Scientist: The target is an ASCH domain-containing protein from Rhodospirillales: MATRKRTAILDDFWEIARQHVASLPQDLPHDIWFFGDSPELADNLAKLVLMGRKRATTGLLAEMEAEGLPLPQTGGLSLVTDFHGAPLMVLRSTRVEILPFRDVDADFAAVEGEGDGSLAYWQDAHEGFFGRSCARLGLAWRPDMLVVCECFELLYPRPA

The starting minibinder is: MLSEAEIEEIREFIRSQGIDLSRAEVEYERKPDGTVRVVVVRYPEGAGRGQVYLFTLRLKSSQ

Predicted structure:
């Protein structure tokens, strides 16, 4: 008996999702990704989305450009996986803004929903996160660097 | 089950897509119709997000 391949697991998940969400297209979305930079962070952030507490995510524009990552677009579909590529959920982007880190406000931090939902927590966590990205890229972190703030809705599994 | 030539063809295709293989896991599956499904999990080393790529390829090395 062979271990199931991720490609089969992804195809099966998408077919089930389509049975529950009539608007989903036949093919898997191109945008397949996972949260964070470690297995634990990926799991924790995905749980916040499934619980209804997290409805946004933030990326560092310089990193996304350097890594060749697609920018999210309003209406775009995402398949979110765990850190190992196993599918967890389907999201639809509802709003995308690009703005300096220092200009992100408390309302967005609350929508992103990490920690206690406060702007202070959001700033501390994301400075740490983006600081690691900058170090890897050979960049000095600055609070005027552009971030990509994406709000989304959970399409599958269905919200409670 | 894939030959060295087939694996190198797949890796060259992945590189042509701009994906950094030094930070990636690659999983291959030959299908009965002769195509190869490829899953690439590209890990971030910092903020942002991990990226998963899915390809279906018909290899010249297999013909």

Colleague: All structures and changes in binding here are computed by a model, not measured.

Scientist: What does Q51R do to the binder?

Colleague: Q51, on the binder's third strand, hydrogen-bonds to the backbone of target I32 and rests against target L69. Arginine is predicted to be very harmful. No reliable bound arrangement emerges, so the cause is uncertain, though the longer, charged side chain may fit poorly here. The starting design remains the parent.

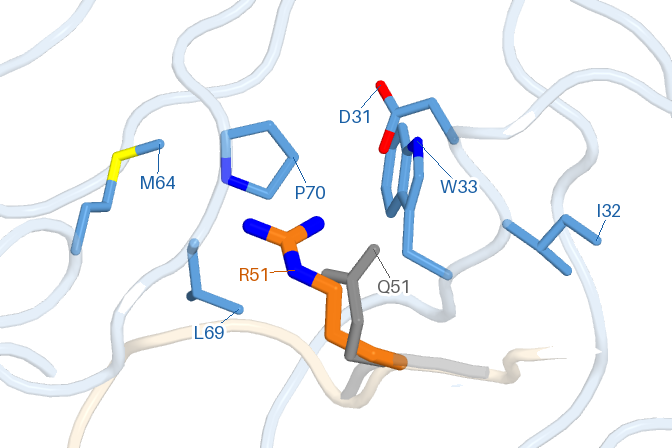
Q51R overlaid on the parent's pose, with the old side chain gray, the new one orange, and target residues including I32 and L69 blue. Here and below, any dashes link polar atoms that lie close in one sampled model; the text counts only contacts that most of the models share.

Scientist: How about E27D together with V39A?

Colleague: On the first strand, E27 touches target K5 and holds target R6 through a salt bridge and a hydrogen bond to its backbone. On the second, V39 lies against target R6 and T7. This candidate is a much better predicted binder and becomes the parent. Both shorter residues keep those contacts, while binder L54 gains target T7 and binder E29 loses target K5. Less bulk may let the sheet settle closer, but neither replacement can be credited alone.

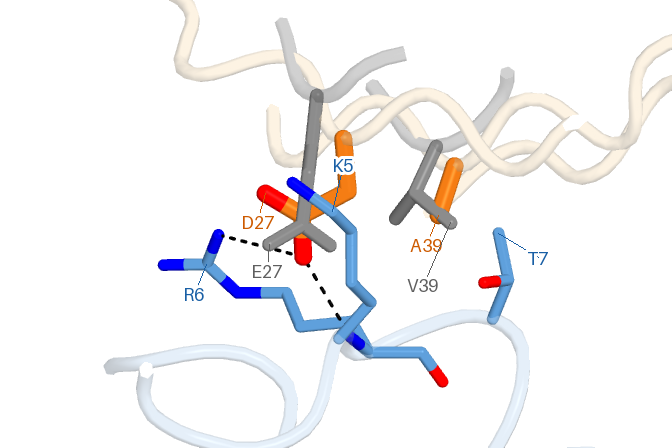
E27D and V39A beside target K5, R6 and T7.

Scientist: With those two carried forward, what about R49M?

Colleague: This loop arginine pairs with target D31 and leans on target W33. The replacement is predicted to be harmful. Methionine still meets W33 but cannot form the salt bridge, and binder R23 also loses its pairing with target E67. The charge at position 49 probably contributes something that nonpolar contact alone cannot.

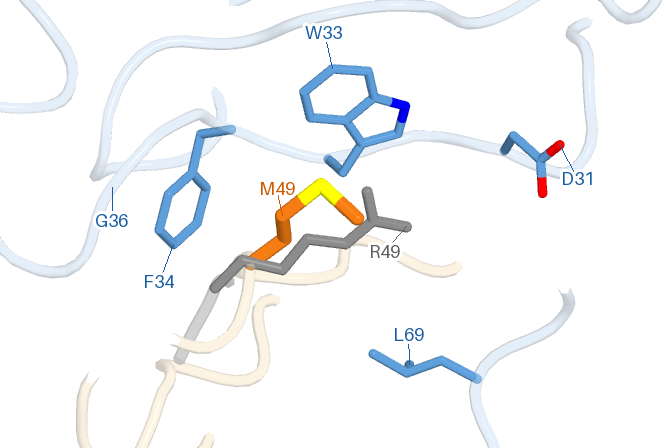
R49M with target D31, W33 and F34.

Scientist: And E29M with R42F?

Colleague: First-strand E29 touches and hydrogen-bonds to target T7, and second-strand R42 forms a salt bridge with target E67. The result is a far poorer predicted binder. Methionine contacts target T7 and A8, while phenylalanine only grazes target F34 and E67. Binder Y43 gains a hydrogen bond to the backbone of target F83, but binder P44 comes away from target F34, D37 and F83. The lost polar bonds and loosened loop could both contribute.

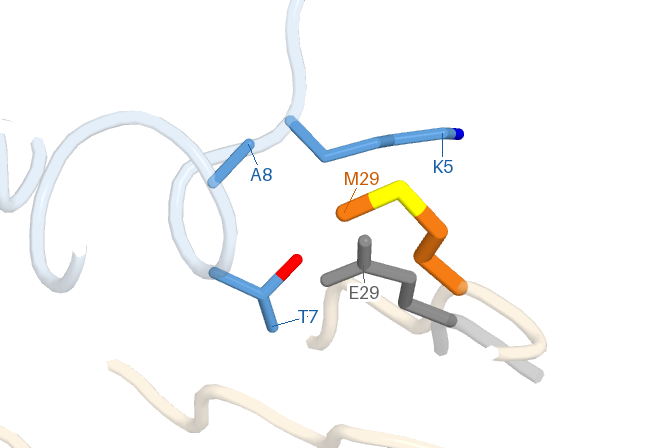
E29M near target K5, T7 and A8.

Scientist: What happens with Y43V?

Colleague: Y43 sits in the loop after the second strand, against target F34 and F83. Valine there is predicted to be very harmful. It makes no lasting contact with the target, presumably because it is too short to reach the two aromatic rings.

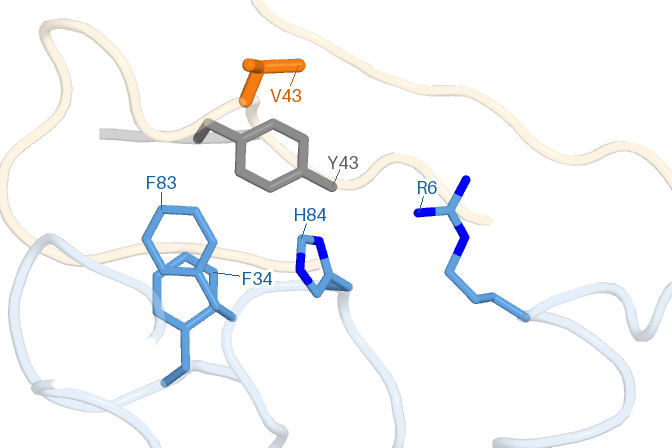
Y43V with target R6, F34, F83 and H84.

Scientist: How does Q51R fare on the parent carrying D27 and A39?

Colleague: The glutamine still bonds to the backbone of target I32 and touches target L69. Replacing it again gives a much poorer predicted binder, with no dependable placement on the target. The shorter side chains elsewhere apparently do not help accommodate arginine.

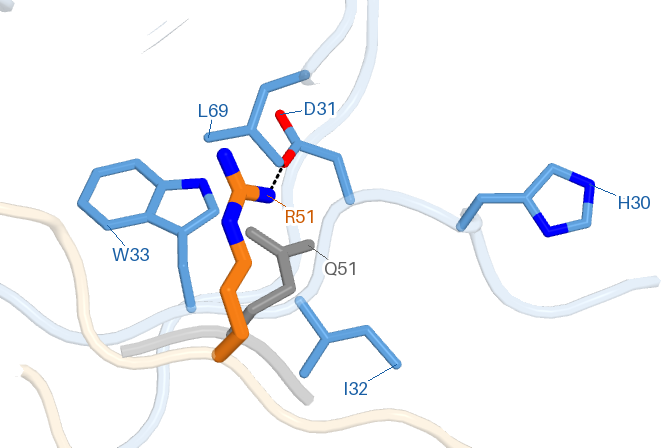
Q51R near target D31, I32, W33 and L69.

Scientist: Suppose D27E is combined with A47K?

Colleague: D27 engages target K5 and R6, and the loop residue A47 sits against target R132 and S133. Together the replacements are predicted to be strongly harmful. Glutamate keeps the aspartate's contacts, lysine meets target F129, and binder E45 gains a salt bridge to target R136. However, binder A39 loses target R6 and T7, and binder E29 no longer nestles against T7. The longer acid may push the sheet away, or lysine may be unwelcome near the target's arginines; the effects cannot be separated.

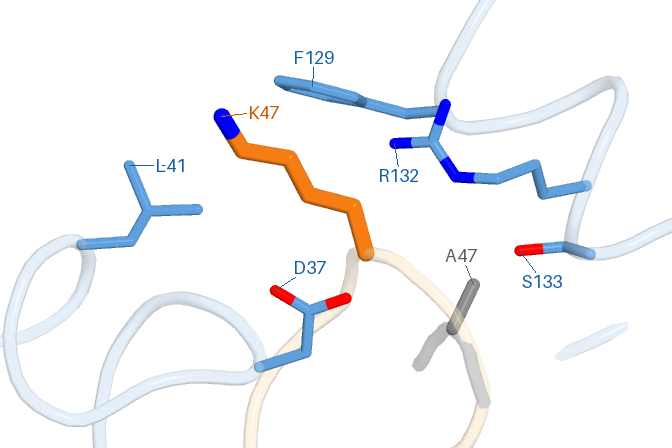
A47K among target F129, R132 and S133.

Scientist: What about Y43W?

Colleague: The tyrosine's partners are target F34 and F83, and the tryptophan candidate is a far poorer predicted binder. The new ring keeps both and even hydrogen-bonds to the F83 backbone. Elsewhere, binder E29 and L54 lose their packing against target T7, and binder P44 loses F83. Taken with valine, this suggests a site sensitive to size, where a small residue falls short and a larger ring displaces other parts of the binder.

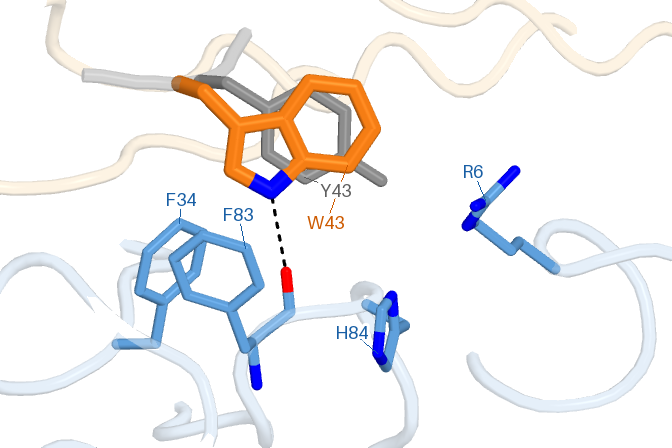
Y43W with target R6, F34, F83 and H84.

Scientist: And L54I?

Colleague: L54, on the third strand, reaches target T7, L10, L28 and I32. Isoleucine is predicted to be harmful. It retains only L10 and L28, and binder E29 and A39 lose packing around target T7. The two side chains are equally large and both hydrophobic, so shape is the likely issue: isoleucine branches nearer the backbone and covers this patch less fully.

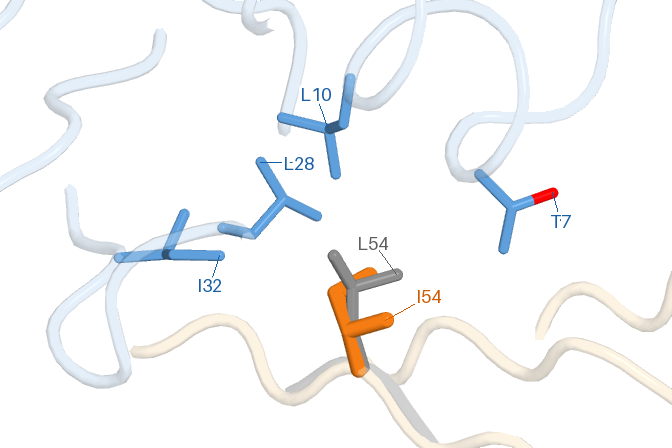
L54I beside target T7, L10, L28 and I32.

Scientist: What does R42L do?

Colleague: It replaces the arginine paired with target E67, and the candidate is a poorer predicted binder. Leucine merely brushes target F34 and E67. With no other contacts changing, the missing salt bridge is the simplest explanation.

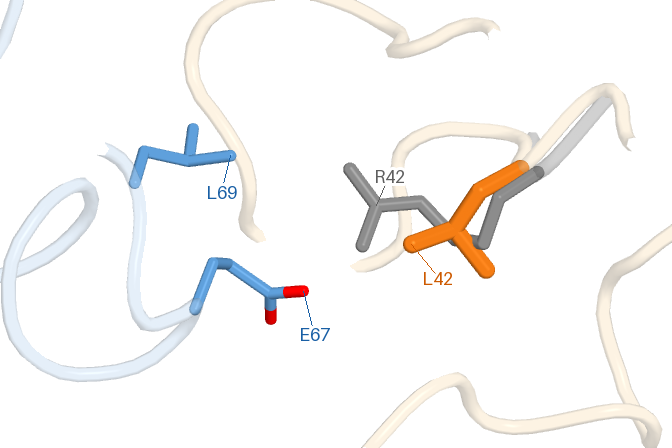
R42L near target E67 and L69.

Scientist: And R42M alongside Q51I?

Colleague: In the parent, R42 pairs with target E67, while Q51 bonds to the target's I32 backbone and touches its L69. This combination is predicted to be very harmful. Methionine hardly reaches target F34, and isoleucine keeps L69 but has no side-chain group for hydrogen bonding. A new bond from binder E29 to the backbone of target A8 seems insufficient to offset the polar interactions lost at both positions.

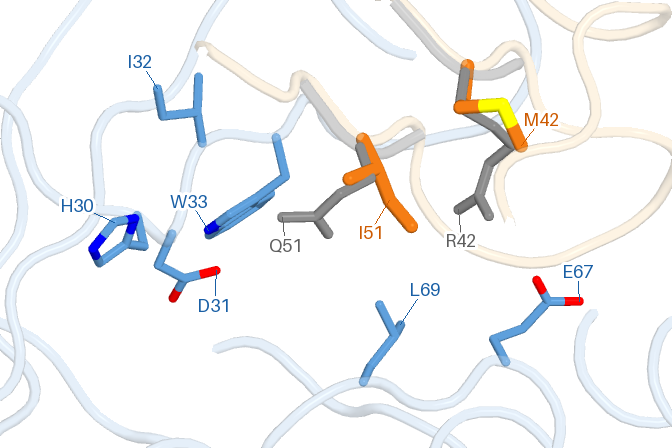
Q51I and R42M with target I32, E67 and L69.

Scientist: How about R42Q with G50E?

Colleague: R42 supplies that same salt bridge, and third-strand G50 hydrogen-bonds to target F34, backbone to backbone. The candidate is a much poorer predicted binder, and its position on the target is unresolved. Glutamine lacks the positive charge, and glutamate may crowd the closely paired backbones, but neither can be singled out.

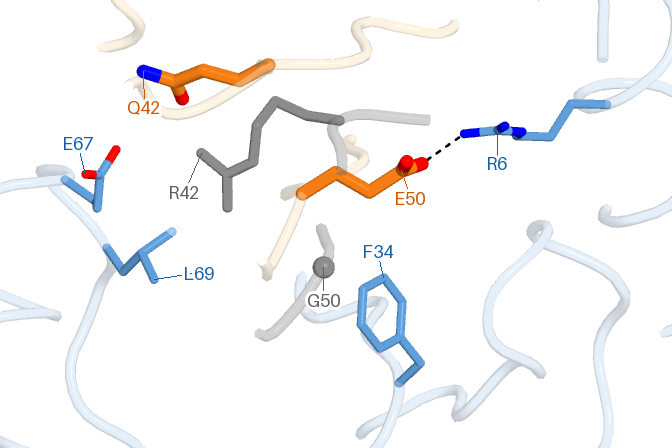
G50E and R42Q with target R6, F34, E67 and L69.

Scientist: What comes of G48N plus Y53K?

Colleague: The loop backbone at G48 bonds to target E63, whereas third-strand Y53 only skims target L69. The pair is predicted to be harmful. N48 bonds instead to target G36 through their backbones, and lysine finds no stable partner. Binder G46 gains a bond to target S133, but binder R23, E29 and A39 lose contacts with target E67, T7 and R6, respectively. A rearranged loop may shift the binder, though losing the tyrosine could matter too.

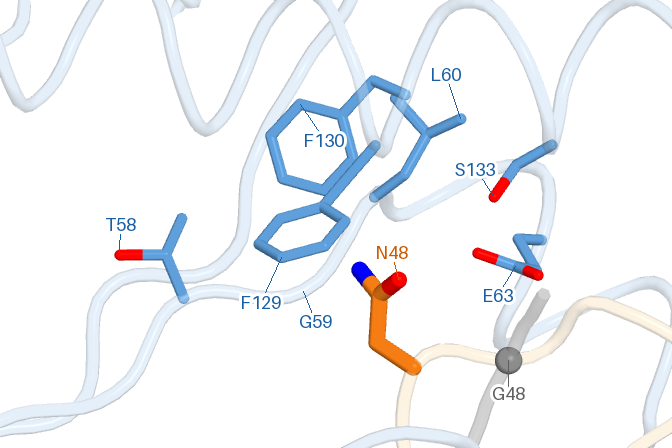
G48N near target E63, F129 and S133.

Scientist: And E25H?

Colleague: E25, on the first strand, forms a salt bridge with target R6. Histidine makes this a poorer predicted binder. It holds no steady contact, and binder D27 loses its own salt bridge to R6. Binder P44 and G48 also let go of target F83 and E63, respectively. The two acids plausibly work together to position the target's arginine.

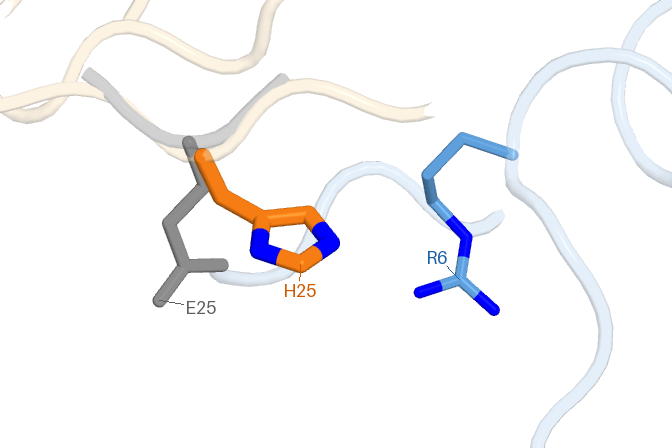
E25H beside target R6.

Scientist: What is the effect of A47G?

Colleague: The loop alanine rests on target R132 and S133. Removing its methyl group is predicted to be helpful, and this candidate becomes the parent. The backbone of G47 bonds to target D37, while those of binder G46 and G48 gain bonds to target R136 and S133, respectively. Glycine's flexibility probably lets the loop turn its backbone toward these polar partners, outweighing a lost salt bridge between binder R23 and target E67.

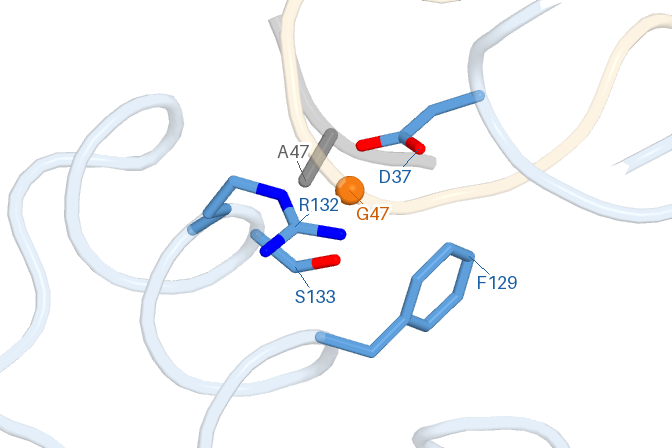
A47G with target D37, F129, R132 and S133.

Scientist: With G47 in place, what about G50I?

Colleague: G50 pairs with the backbone of target F34. Isoleucine is predicted to be severely harmful, and no trustworthy complex results. A reasonable inference, also consistent with the glutamate candidate, is that the two chains approach too closely here to admit a bulky side chain.

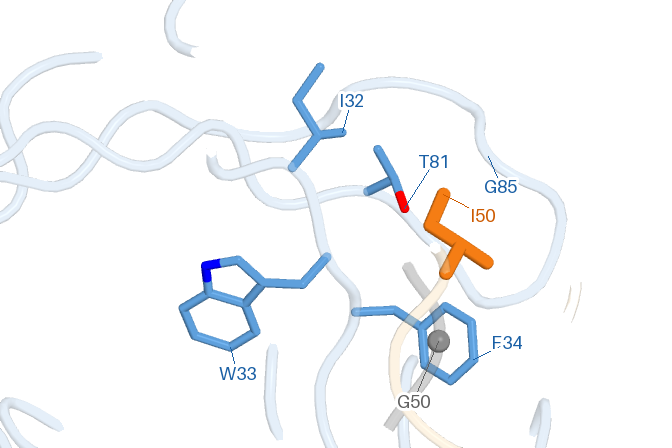
G50I near target I32, W33, F34 and T81.

Scientist: And Q51R on this parent?

Colleague: Here Q51 touches target L69 without the hydrogen bond to target I32. Arginine yields a poorer predicted binder. This time it has a defined position, forming a salt bridge with target D31 and lying against target W33 and L69, while binder R49 gains a bond to target T57. These added contacts do not explain the decline.

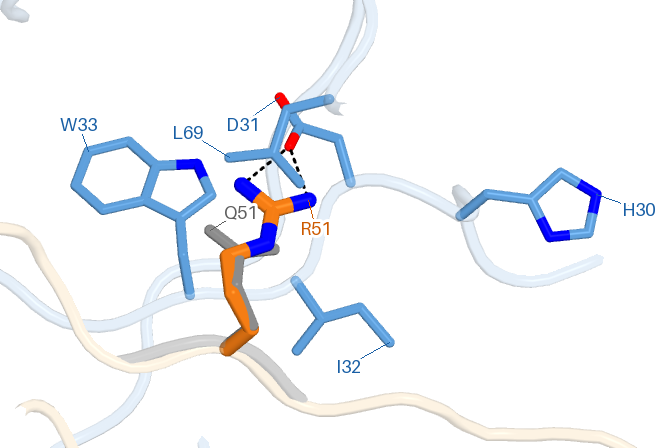
Q51R among target D31, I32, W33 and L69.

Scientist: What does Y28H change?

Colleague: Y28, on the first strand, has only glancing contact with target K5. The replacement is predicted to be harmless, with no clear benefit, so the parent stays. The histidine's backbone bonds to K5, while binder E29 loses packing against target T7. Those small changes may cancel.

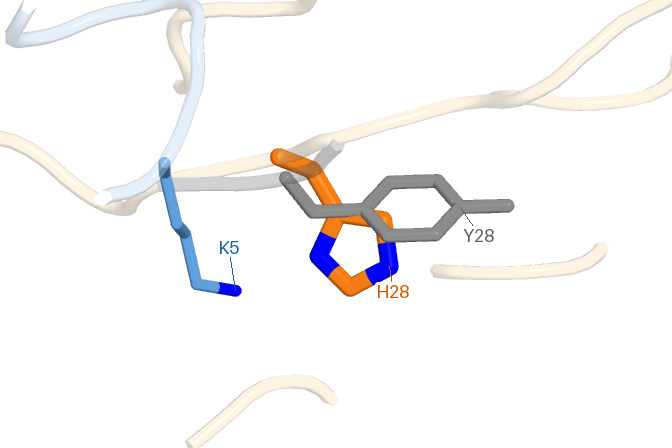
Y28H beside target K5.

Scientist: How about A39P with Q51L?

Colleague: A39 lies against target R6 and T7, and Q51 against target L69. This is a far poorer predicted binder, for which no convincing bound structure appears. Proline lacks a backbone hydrogen-bond donor and may distort the second strand, while leucine removes a polar group from the third. Either or both could be responsible.

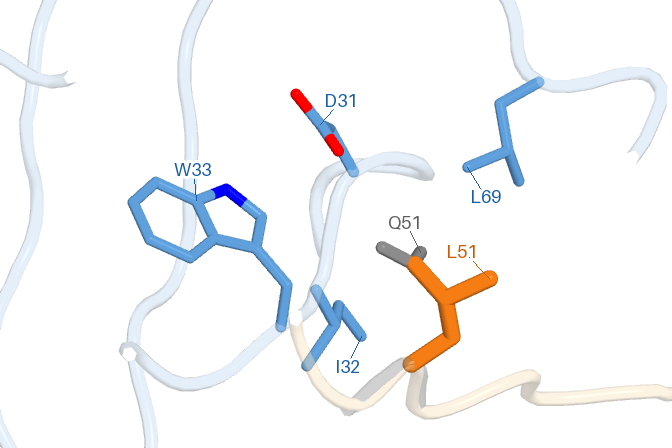
Q51L with target D31, I32, W33 and L69.

Scientist: Which design comes out best overall?

Colleague: The one carrying E27D, V39A and A47G is a much better predicted binder than the start, with a confidently modelled interface. Its sequence is: MLSEAEIEEIREFIRSQGIDLSRAEVDYERKPDGTVRVAVVRYPEGGGRGQVYLFTLRLKSSQ

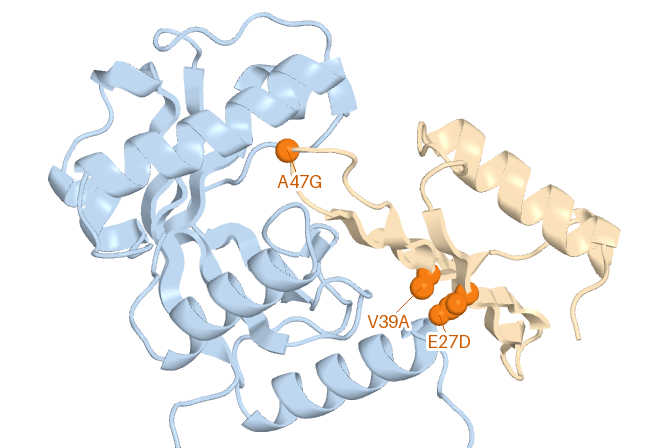
The final complex, with the target pale blue, the binder pale orange and the replacements E27D, V39A and A47G as orange spheres.

Scientist: So what does this target want from a binder?

Colleague: The predictions favor a strand that pairs with the target's backbone, joining binder G50 and V52 to target F34 and I32, with glycine at 50 and glutamine kept at 51. Around it they favor complementary charges: binder E25 and D27 for target R6, and binder R37, R42 and R49 for target D11, E67 and D31, respectively. The roles of R37 and V52 rest on modelled contacts alone.

Nonpolar contacts appear to depend on shape. Tyrosine at binder position 43 suits target F34 and F83 better than valine or tryptophan, and leucine at 54 suits the patch around target L10, L28 and I32 better than isoleucine. Small residues are favored where the chains come close: aspartate at 27 and alanine at 39 as a pair, and glycine at 47 so that the loop can bond through its backbone.

The predictions argue against removing the charges at binder positions 25, 42 and 49, adding bulk at 50, or placing arginine at 51. They also caution against choosing a larger side chain just for an extra contact, since both Y43W and Q51R can add one while predicted binding falls.